The surface this nanobody covers runs from a helix, through a short loop, onto neighboring β-strands of a winged helix-turn-helix transcriptional regulator from Eubacteriales. All structures and outcomes here are computed predictions, with no assay behind them.

Target sequence: MVIIYHLSESHVLRFSELKRKMPQITEANLTKELRTLEAYGLIHWEVYREVPPRVEYSLTSIGTKFIPVLEAFETWALEYEAAQIESQS

Starting nanobody: QVQLVESGGGLVQAGGSLRLSCAASGITSSISRRAWYRQDPGKQRALVARIYLSGYTEYDDSVKGRFTISRDNAKNTVHLQMNSLKPEDTAVYYCNAADSETYEEYWGQGTQVTVSS

In silico complex, binder last:
Amino acid sequence: MVIIYHLSESHVLRFSELKRKMPQITEANLTKELRTLEAYGLIHWEVYREVPPRVEYSLTSIGTKFIPVLEAFETWALEYEAAQIESQS
Amino acid sequence: QVQLVESGGGLVQAGGSLRLSCAASGITSSISRRAWYRQDPGKQRALVARIYLSGYTEYDDSVKGRFTISRDNAKNTVHLQMNSLKPEDTAVYYCNAADSETYEEYWGQGTQVTVSS
């Protein structure tokens, strides 16, 4: 899901740019996550036939609409965590 | 090796229908999307419709509500049902498949669709 936020901020990113924004992720795991997001139609990639070839990633329309859903989940998760801390103190 | 063969093109009167088919061989799990594009002479190929692995679909605005992309997994075939055809739909239609691991795209040879007024 962090990938979706980076693409919303930058509009278009290459693989290496995503990797730099997410230094803890392995290249193999980044590839797997990108394939999953594309399989659901949340992101799109385009290859440009130049030398060397350039691959760019972007959000689809439905991918952009997913951002408010992610924000709602983050808000709920913060509330859940705060409630757990209060109940344990 | 991925090979794509289109069929179903032809001449049709405005308001008519055609169904395009794209038979594929060599499809692998890394093929993450299938699509139809169309091309006027001297112009770039333009997206018409796309279908992702999950079944999620996208359409160009000019064809929404008139065209439907679908797939038949048993036959490795993708279809484009084209209804309410207009003369401006006249083009060569190409099917496309894309590999998300290699970033290779595969294209058919194209099928002509001609819509007469």

Numbering is sequential along each chain, not by an antibody scheme. The target's helix presents Arg35, Glu38, Ala39 and Tyr40, the loop Gly41, and the strands His44, Trp45, Glu46, Val47, Val55 and Tyr57, with Thr60 and Ile62 off to one side. Initially the binder's CDR1 engages Glu38 and Trp45, CDR2 covers the end of the helix, and CDR3 spans Arg35 and the strands. Each variant makes two swaps in the binder and is compared with the working design, the best so far.

Glu58Asp with Glu101Pro is a predicted loss. In CDR2, Glu58 only grazes the target's Thr60, while Glu101 in CDR3 forms a salt bridge with its Arg35. The variant cannot be placed reliably, so there are no new contacts to read. Proline may constrain the loop badly, but the starting design stays either way.

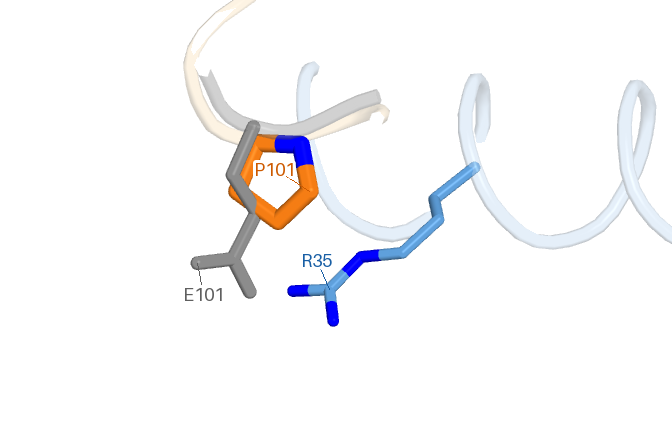
Glu101Pro beside the target's Arg35, with the old side chain gray, the new one orange and target residues blue. Only one of the repeated predictions is pictured each time, with dashes for its possible hydrogen bonds; some don't hold up in repeat predictions, and the text doesn't count them.

Ser54Met with Tyr103Phe is predicted to be helpful. In CDR2, Met54 keeps the backbone hydrogen bond to the target's Ala39 and trades serine's additional bond for packing against Ala39 as well as Tyr40. In CDR3, Phe103 gives up the hydrogen bond to the target's Tyr57 but adds Val47 to its contacts with Trp45 and Val55. The binder's Tyr52 and Leu53 also gain hydrogen bonds, to His44 and the Ala39 backbone respectively. Both patches seem to welcome nonpolar groups, and this becomes the working design.

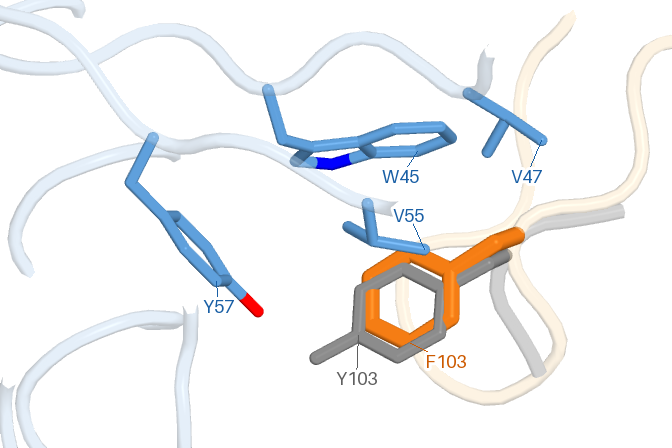
Tyr103Phe among the target's Trp45, Val47, Val55 and Tyr57.

Leu53Trp and Tyr56Asn, both in CDR2, are computed to be unfavorable together. Tryptophan only reproduces leucine's contacts with the target's Ala39. Asn56 hydrogen-bonds to the Gly41 backbone but loses tyrosine's packing on Ile62. The binder's Arg50 picks up His44, while its Arg33 loses a salt bridge to Glu38. A polar side chain may suit position 56 poorly, and neither swap is kept.

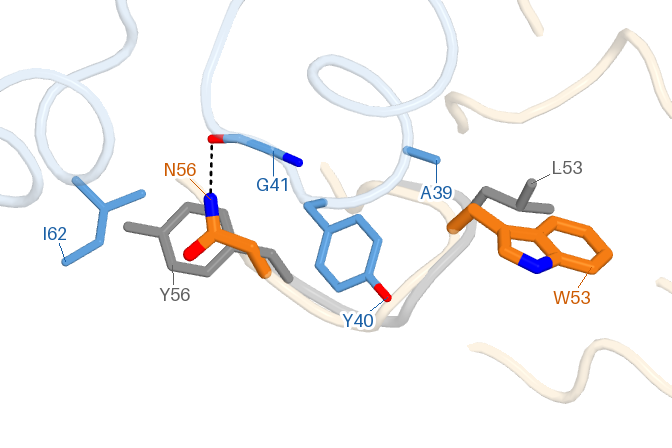
Tyr56Asn and Leu53Trp near the target's Ala39, Tyr40, Gly41 and Ile62.

Tyr56Ile with Glu101Leu gives a predicted gain. Ile56 rests on the target's Gly41 without reaching Ile62, and the binder's Tyr52 now packs against Thr60. Leu101 gives up the salt bridge to Arg35 but still lies against it, plausibly along the arginine's aliphatic stem. The bridge from the binder's Arg33 to Glu38 disappears too, so the design can advance without either ion pair. Both swaps carry forward.

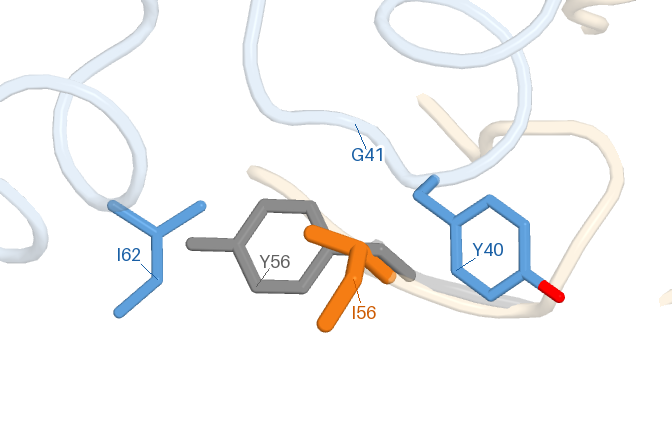
Tyr56Ile beside the target's Tyr40, Gly41 and Ile62.

In CDR1, Ser32Ala with Arg33Tyr brings a large predicted loss. Alanine cannot make serine's hydrogen bond to the target's Glu38. Arg33 packs on His44 and Trp45 and hydrogen-bonds to the Trp45 backbone, whereas tyrosine finds no lasting contact. The binder's Tyr52 and Leu53 lose contacts as well, suggesting that this CDR1 pair helps seat CDR2. The working design stands.

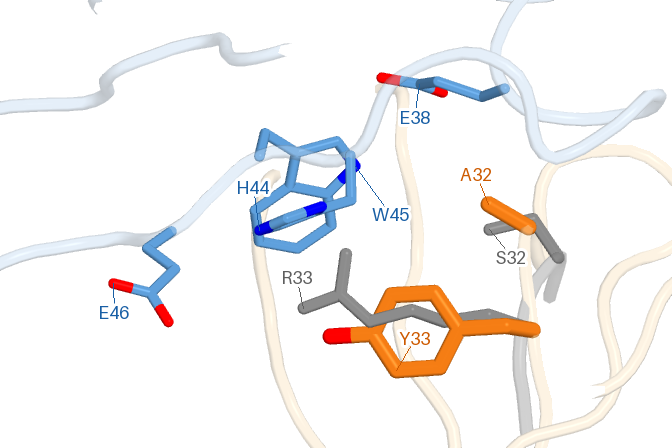
Arg33Tyr and Ser32Ala with the target's Glu38, His44, Trp45 and Glu46.

Thr57Ala with Glu105Leu is computed to be favorable. Binder position 57, in CDR2, has no steady contact with either side chain. In CDR3, Glu105 sits near the like charge of the target's Glu46; leucine removes that repulsion and packs on Trp45 and Val47, though the binder's Phe103 loses a contact with the target's Tyr57. Leu105 is the likelier explanation, but it is never tested alone. Both swaps join the working design.

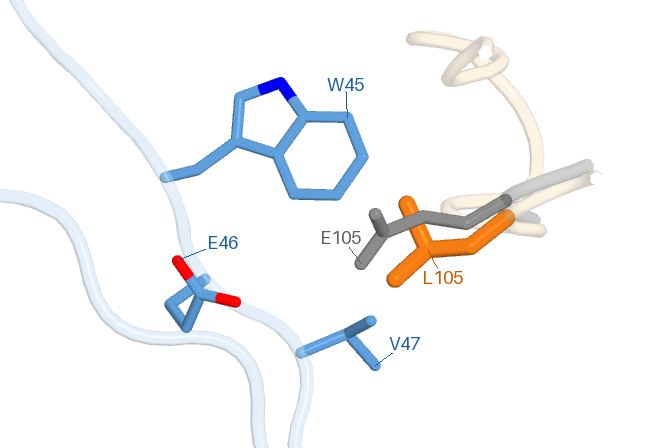
Glu105Leu against the target's Trp45, Glu46 and Val47.

The CDR3 pair Ser100Thr and Phe103Leu is predicted to be harmful. Ser100 hydrogen-bonds to the target's Arg35, where threonine merely packs. Leu103 holds Trp45 and Val55 but no longer reaches Val47. Either the missing bond or the thinner coverage could be responsible, and both swaps are dropped.

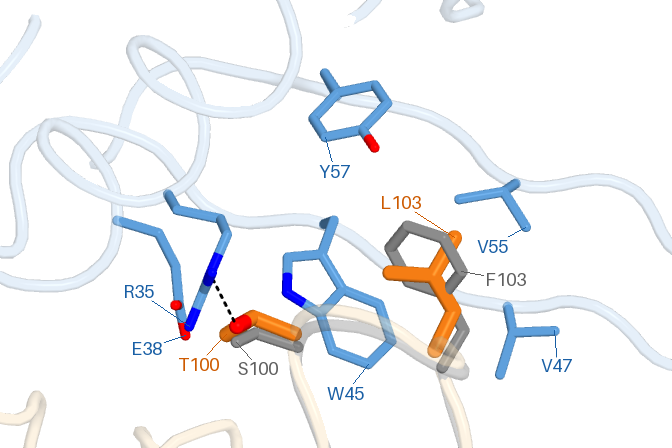
Phe103Leu and Ser100Thr with the target's Arg35, Glu38, Trp45, Val47, Val55 and Tyr57.

A predicted loss follows from Ser30Arg with Leu101Asn. In CDR1, Ser30 brushes the target's Arg35, and arginine there makes no stable contact. Asn101 replaces leucine's packing on Arg35 with a hydrogen bond, while the binder's Ser100 loses its own. The likely net effect is one bond exchanged for another at the cost of packing, so the working design stays.

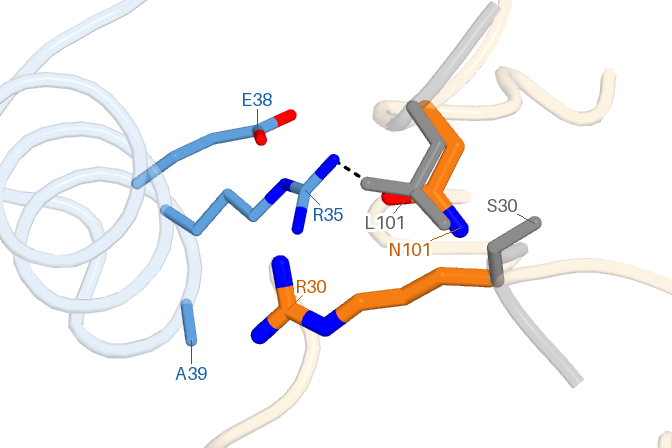
Leu101Asn and Ser30Arg near the target's Arg35, Glu38 and Ala39.

Ser32Arg with Tyr52Ile is computed to be strongly unfavorable. The swaps remove serine's hydrogen bond to the target's Glu38 and a CDR2 ring that packs on Glu38, Gly41 and Thr60 while bonding to His44. No trustworthy binding mode emerges. Arginine may be too bulky despite complementing Glu38 in charge, or isoleucine too short to replace the ring; neither is retained.

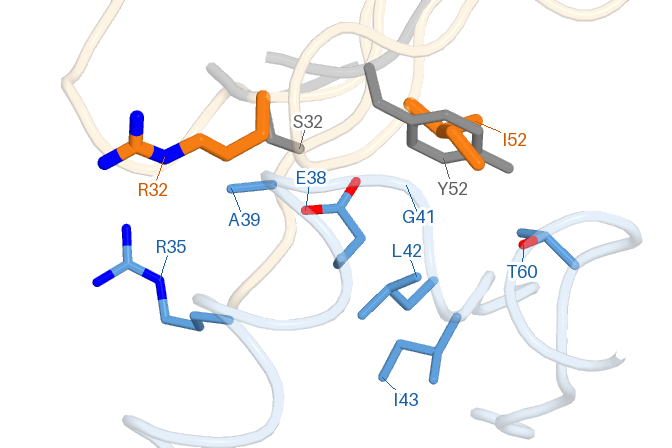
Tyr52Ile and Ser32Arg laid onto the earlier design's pose, near the target's Arg35, Glu38, Ala39, Gly41 and Thr60.

Tyr52Lys with Asp99Tyr produces a large predicted loss. The placement is again uncertain, and the variant is set aside. Asp99, in CDR3, only skims the target's Trp45, so suspicion falls on losing Tyr52, whose broad ring lysine cannot mimic. Added bulk at position 99 could also contribute.

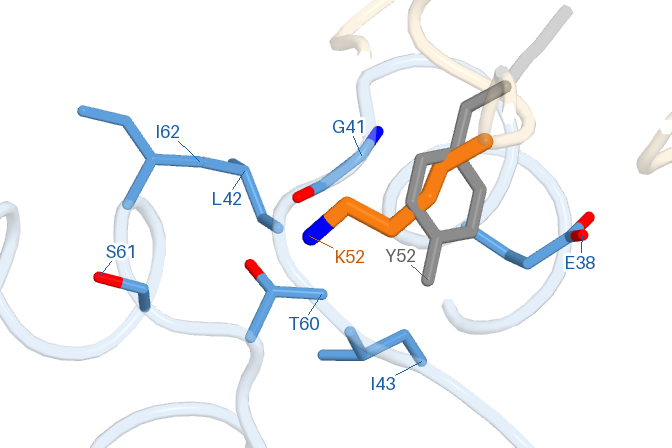
Tyr52Lys laid onto the earlier design's pose, near the target's Glu38, Gly41, Ile43, Thr60 and Ile62.

Ser100Ala with Leu101Arg is predicted to be harmless, leaving things about level. Ala100 forfeits the hydrogen bond to the target's Arg35, yet Arg101 packs against that residue as leucine does, despite their like charges. This suggests that an aliphatic stretch matters more than charge at position 101, and that the Ser100 bond is dispensable. The working design is unchanged.

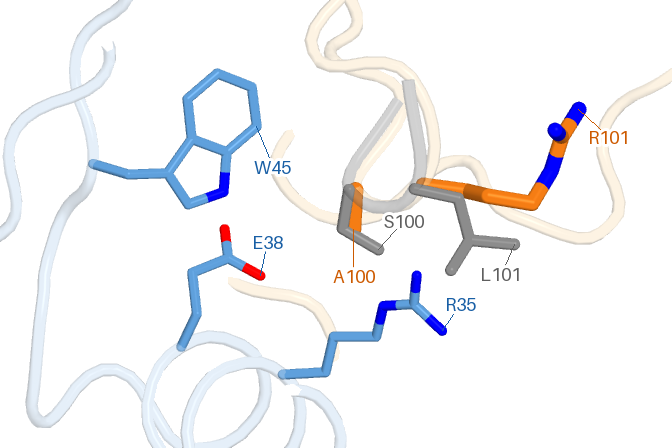
Ser100Ala and Leu101Arg with the target's Arg35, Glu38 and Trp45.

For Leu53Val with Ile56Lys, the result is a predicted loss. Val53 preserves the backbone bond and packing with the target's Ala39, Lys56 touches Ile62 as well as Gly41, and the binder's Arg33 regains its salt bridge to Glu38. The contacts do not account for this outcome, though a charge on a largely nonpolar patch may be costly. Neither swap is adopted.

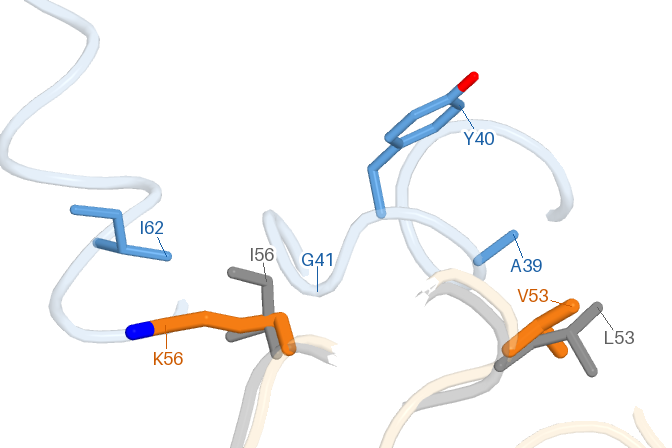
Ile56Lys and Leu53Val beside the target's Ala39, Tyr40, Gly41 and Ile62.

Arg33Glu with Phe103Ile is computed to be unfavorable. Ile103 touches the same three target residues as phenylalanine. Glu33 hydrogen-bonds to His44, but abandons Trp45 and brings a negative charge up to Glu38. The binder's Tyr52 loses its His44 bond, while Ser100 gains contacts with Glu38 and Trp45. Charge reversal is the more evident liability, and the pair is discarded.

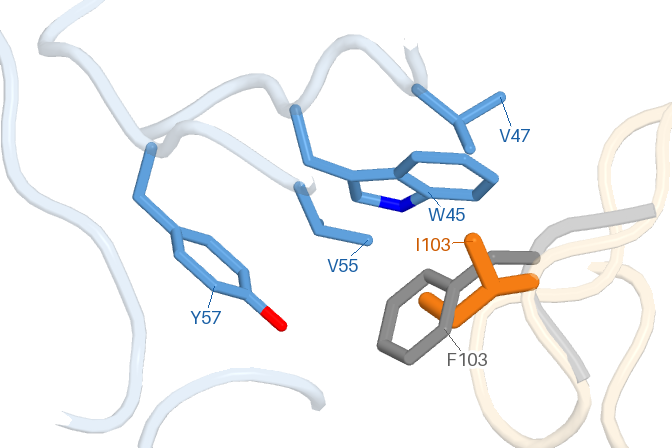
Phe103Ile among the target's Trp45, Val47, Val55 and Tyr57.

Arg33His with Met54Ser is predicted to be harmful. His33 bonds to the target's Glu38 and packs on Trp45, but lacks arginine's bond to the Trp45 backbone and its His44 contact. Ser54 bonds to the Tyr40 backbone while giving up packing on Ala39. The binder shifts, perhaps because both side chains are shorter, and the working design holds.

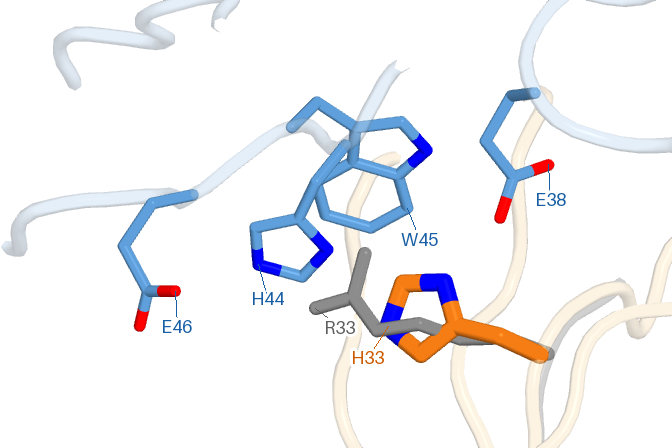
Arg33His with the target's Glu38, His44, Trp45 and Glu46.

Ile56Leu with Asp99Val comes out as a predicted loss. Leu56 packs on the target's Ile62 instead of Gly41. Val99, like aspartate, hardly meets Trp45, though the neighboring Ser100 loses its bond to Arg35. Shape may matter at position 56, or valine may disturb CDR3; neither swap is taken up.

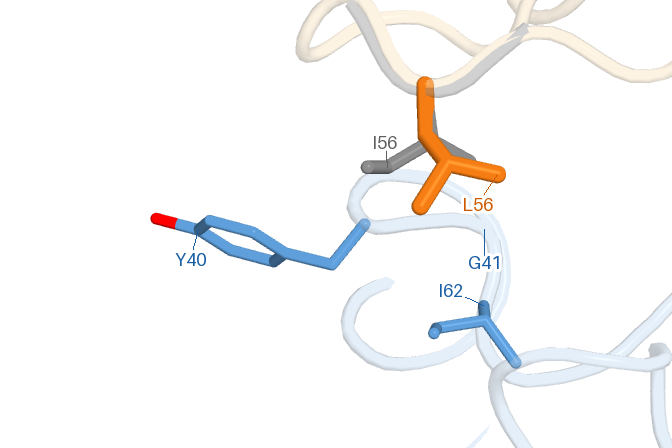
Ile56Leu beside the target's Tyr40, Gly41 and Ile62.

Ser30Asn with Arg33Ile is predicted to be very harmful. The model finds no dependable placement, and the variant is dropped. Ser30 is peripheral, so the likelier cause is isoleucine, which has neither the reach nor the side-chain donors that let Arg33 bond to the target's Trp45 backbone.

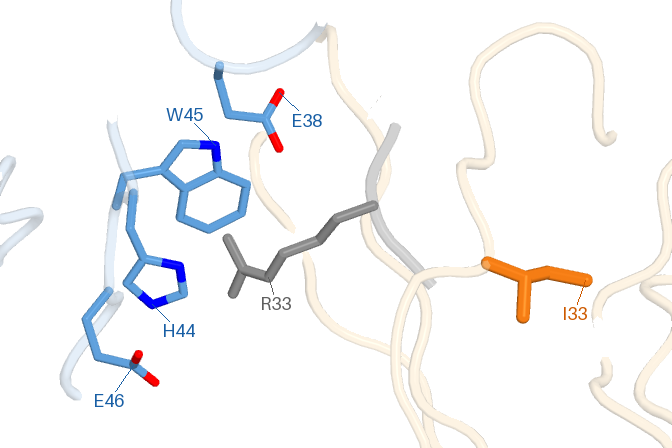
Arg33Ile laid onto the earlier design's pose, near the target's Glu38, His44, Trp45 and Glu46.

The best design overall carries Ser54Met, Tyr56Ile, Thr57Ala, Glu101Leu, Tyr103Phe and Glu105Leu. It is a large predicted gain over the start, with a confidently modelled interface.

Final nanobody: QVQLVESGGGLVQAGGSLRLSCAASGITSSISRRAWYRQDPGKQRALVARIYLMGIAEYDDSVKGRFTISRDNAKNTVHLQMNSLKPEDTAVYYCNAADSLTFELYWGQGTQVTVSS

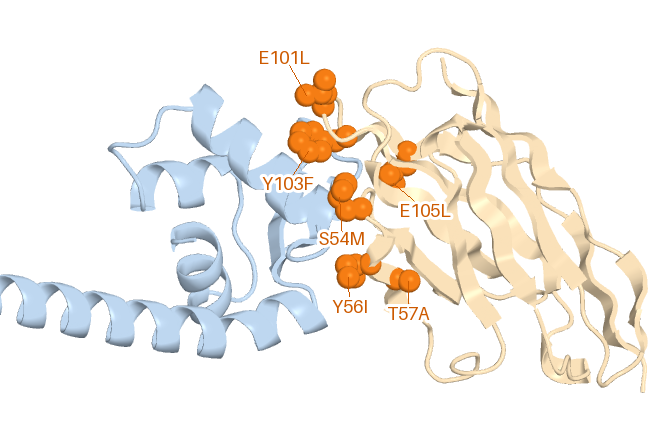
The final complex, with the target pale blue, the binder pale orange and side chains that differ from the start as orange spheres.

For this target, the predictions favor a few polar anchors surrounded by nonpolar packing, although paired swaps leave each residue's share inferred. The binder's anchors are a small hydrogen-bond donor, Ser32, for the target's Glu38; a long one, Arg33, for the Trp45 backbone; and the Tyr52 ring spanning Glu38, Gly41, His44 and Thr60. The backbone at binder positions 53 and 54 bonds to Ala39, with Leu53 and Met54 packing around it and Ile56 covering Gly41.

In CDR3, the predictions favor aromatic Phe103 and aliphatic Leu105 over the target's Trp45 and valines, with Ala98 also against Trp45 and a side chain with an aliphatic stretch at 101 along Arg35. They argue against replacing the anchors, placing acids at 33 or 105 near the target's glutamates, putting polar residues at 56 or proline at 101, and giving up packing merely to add a hydrogen bond or salt bridge.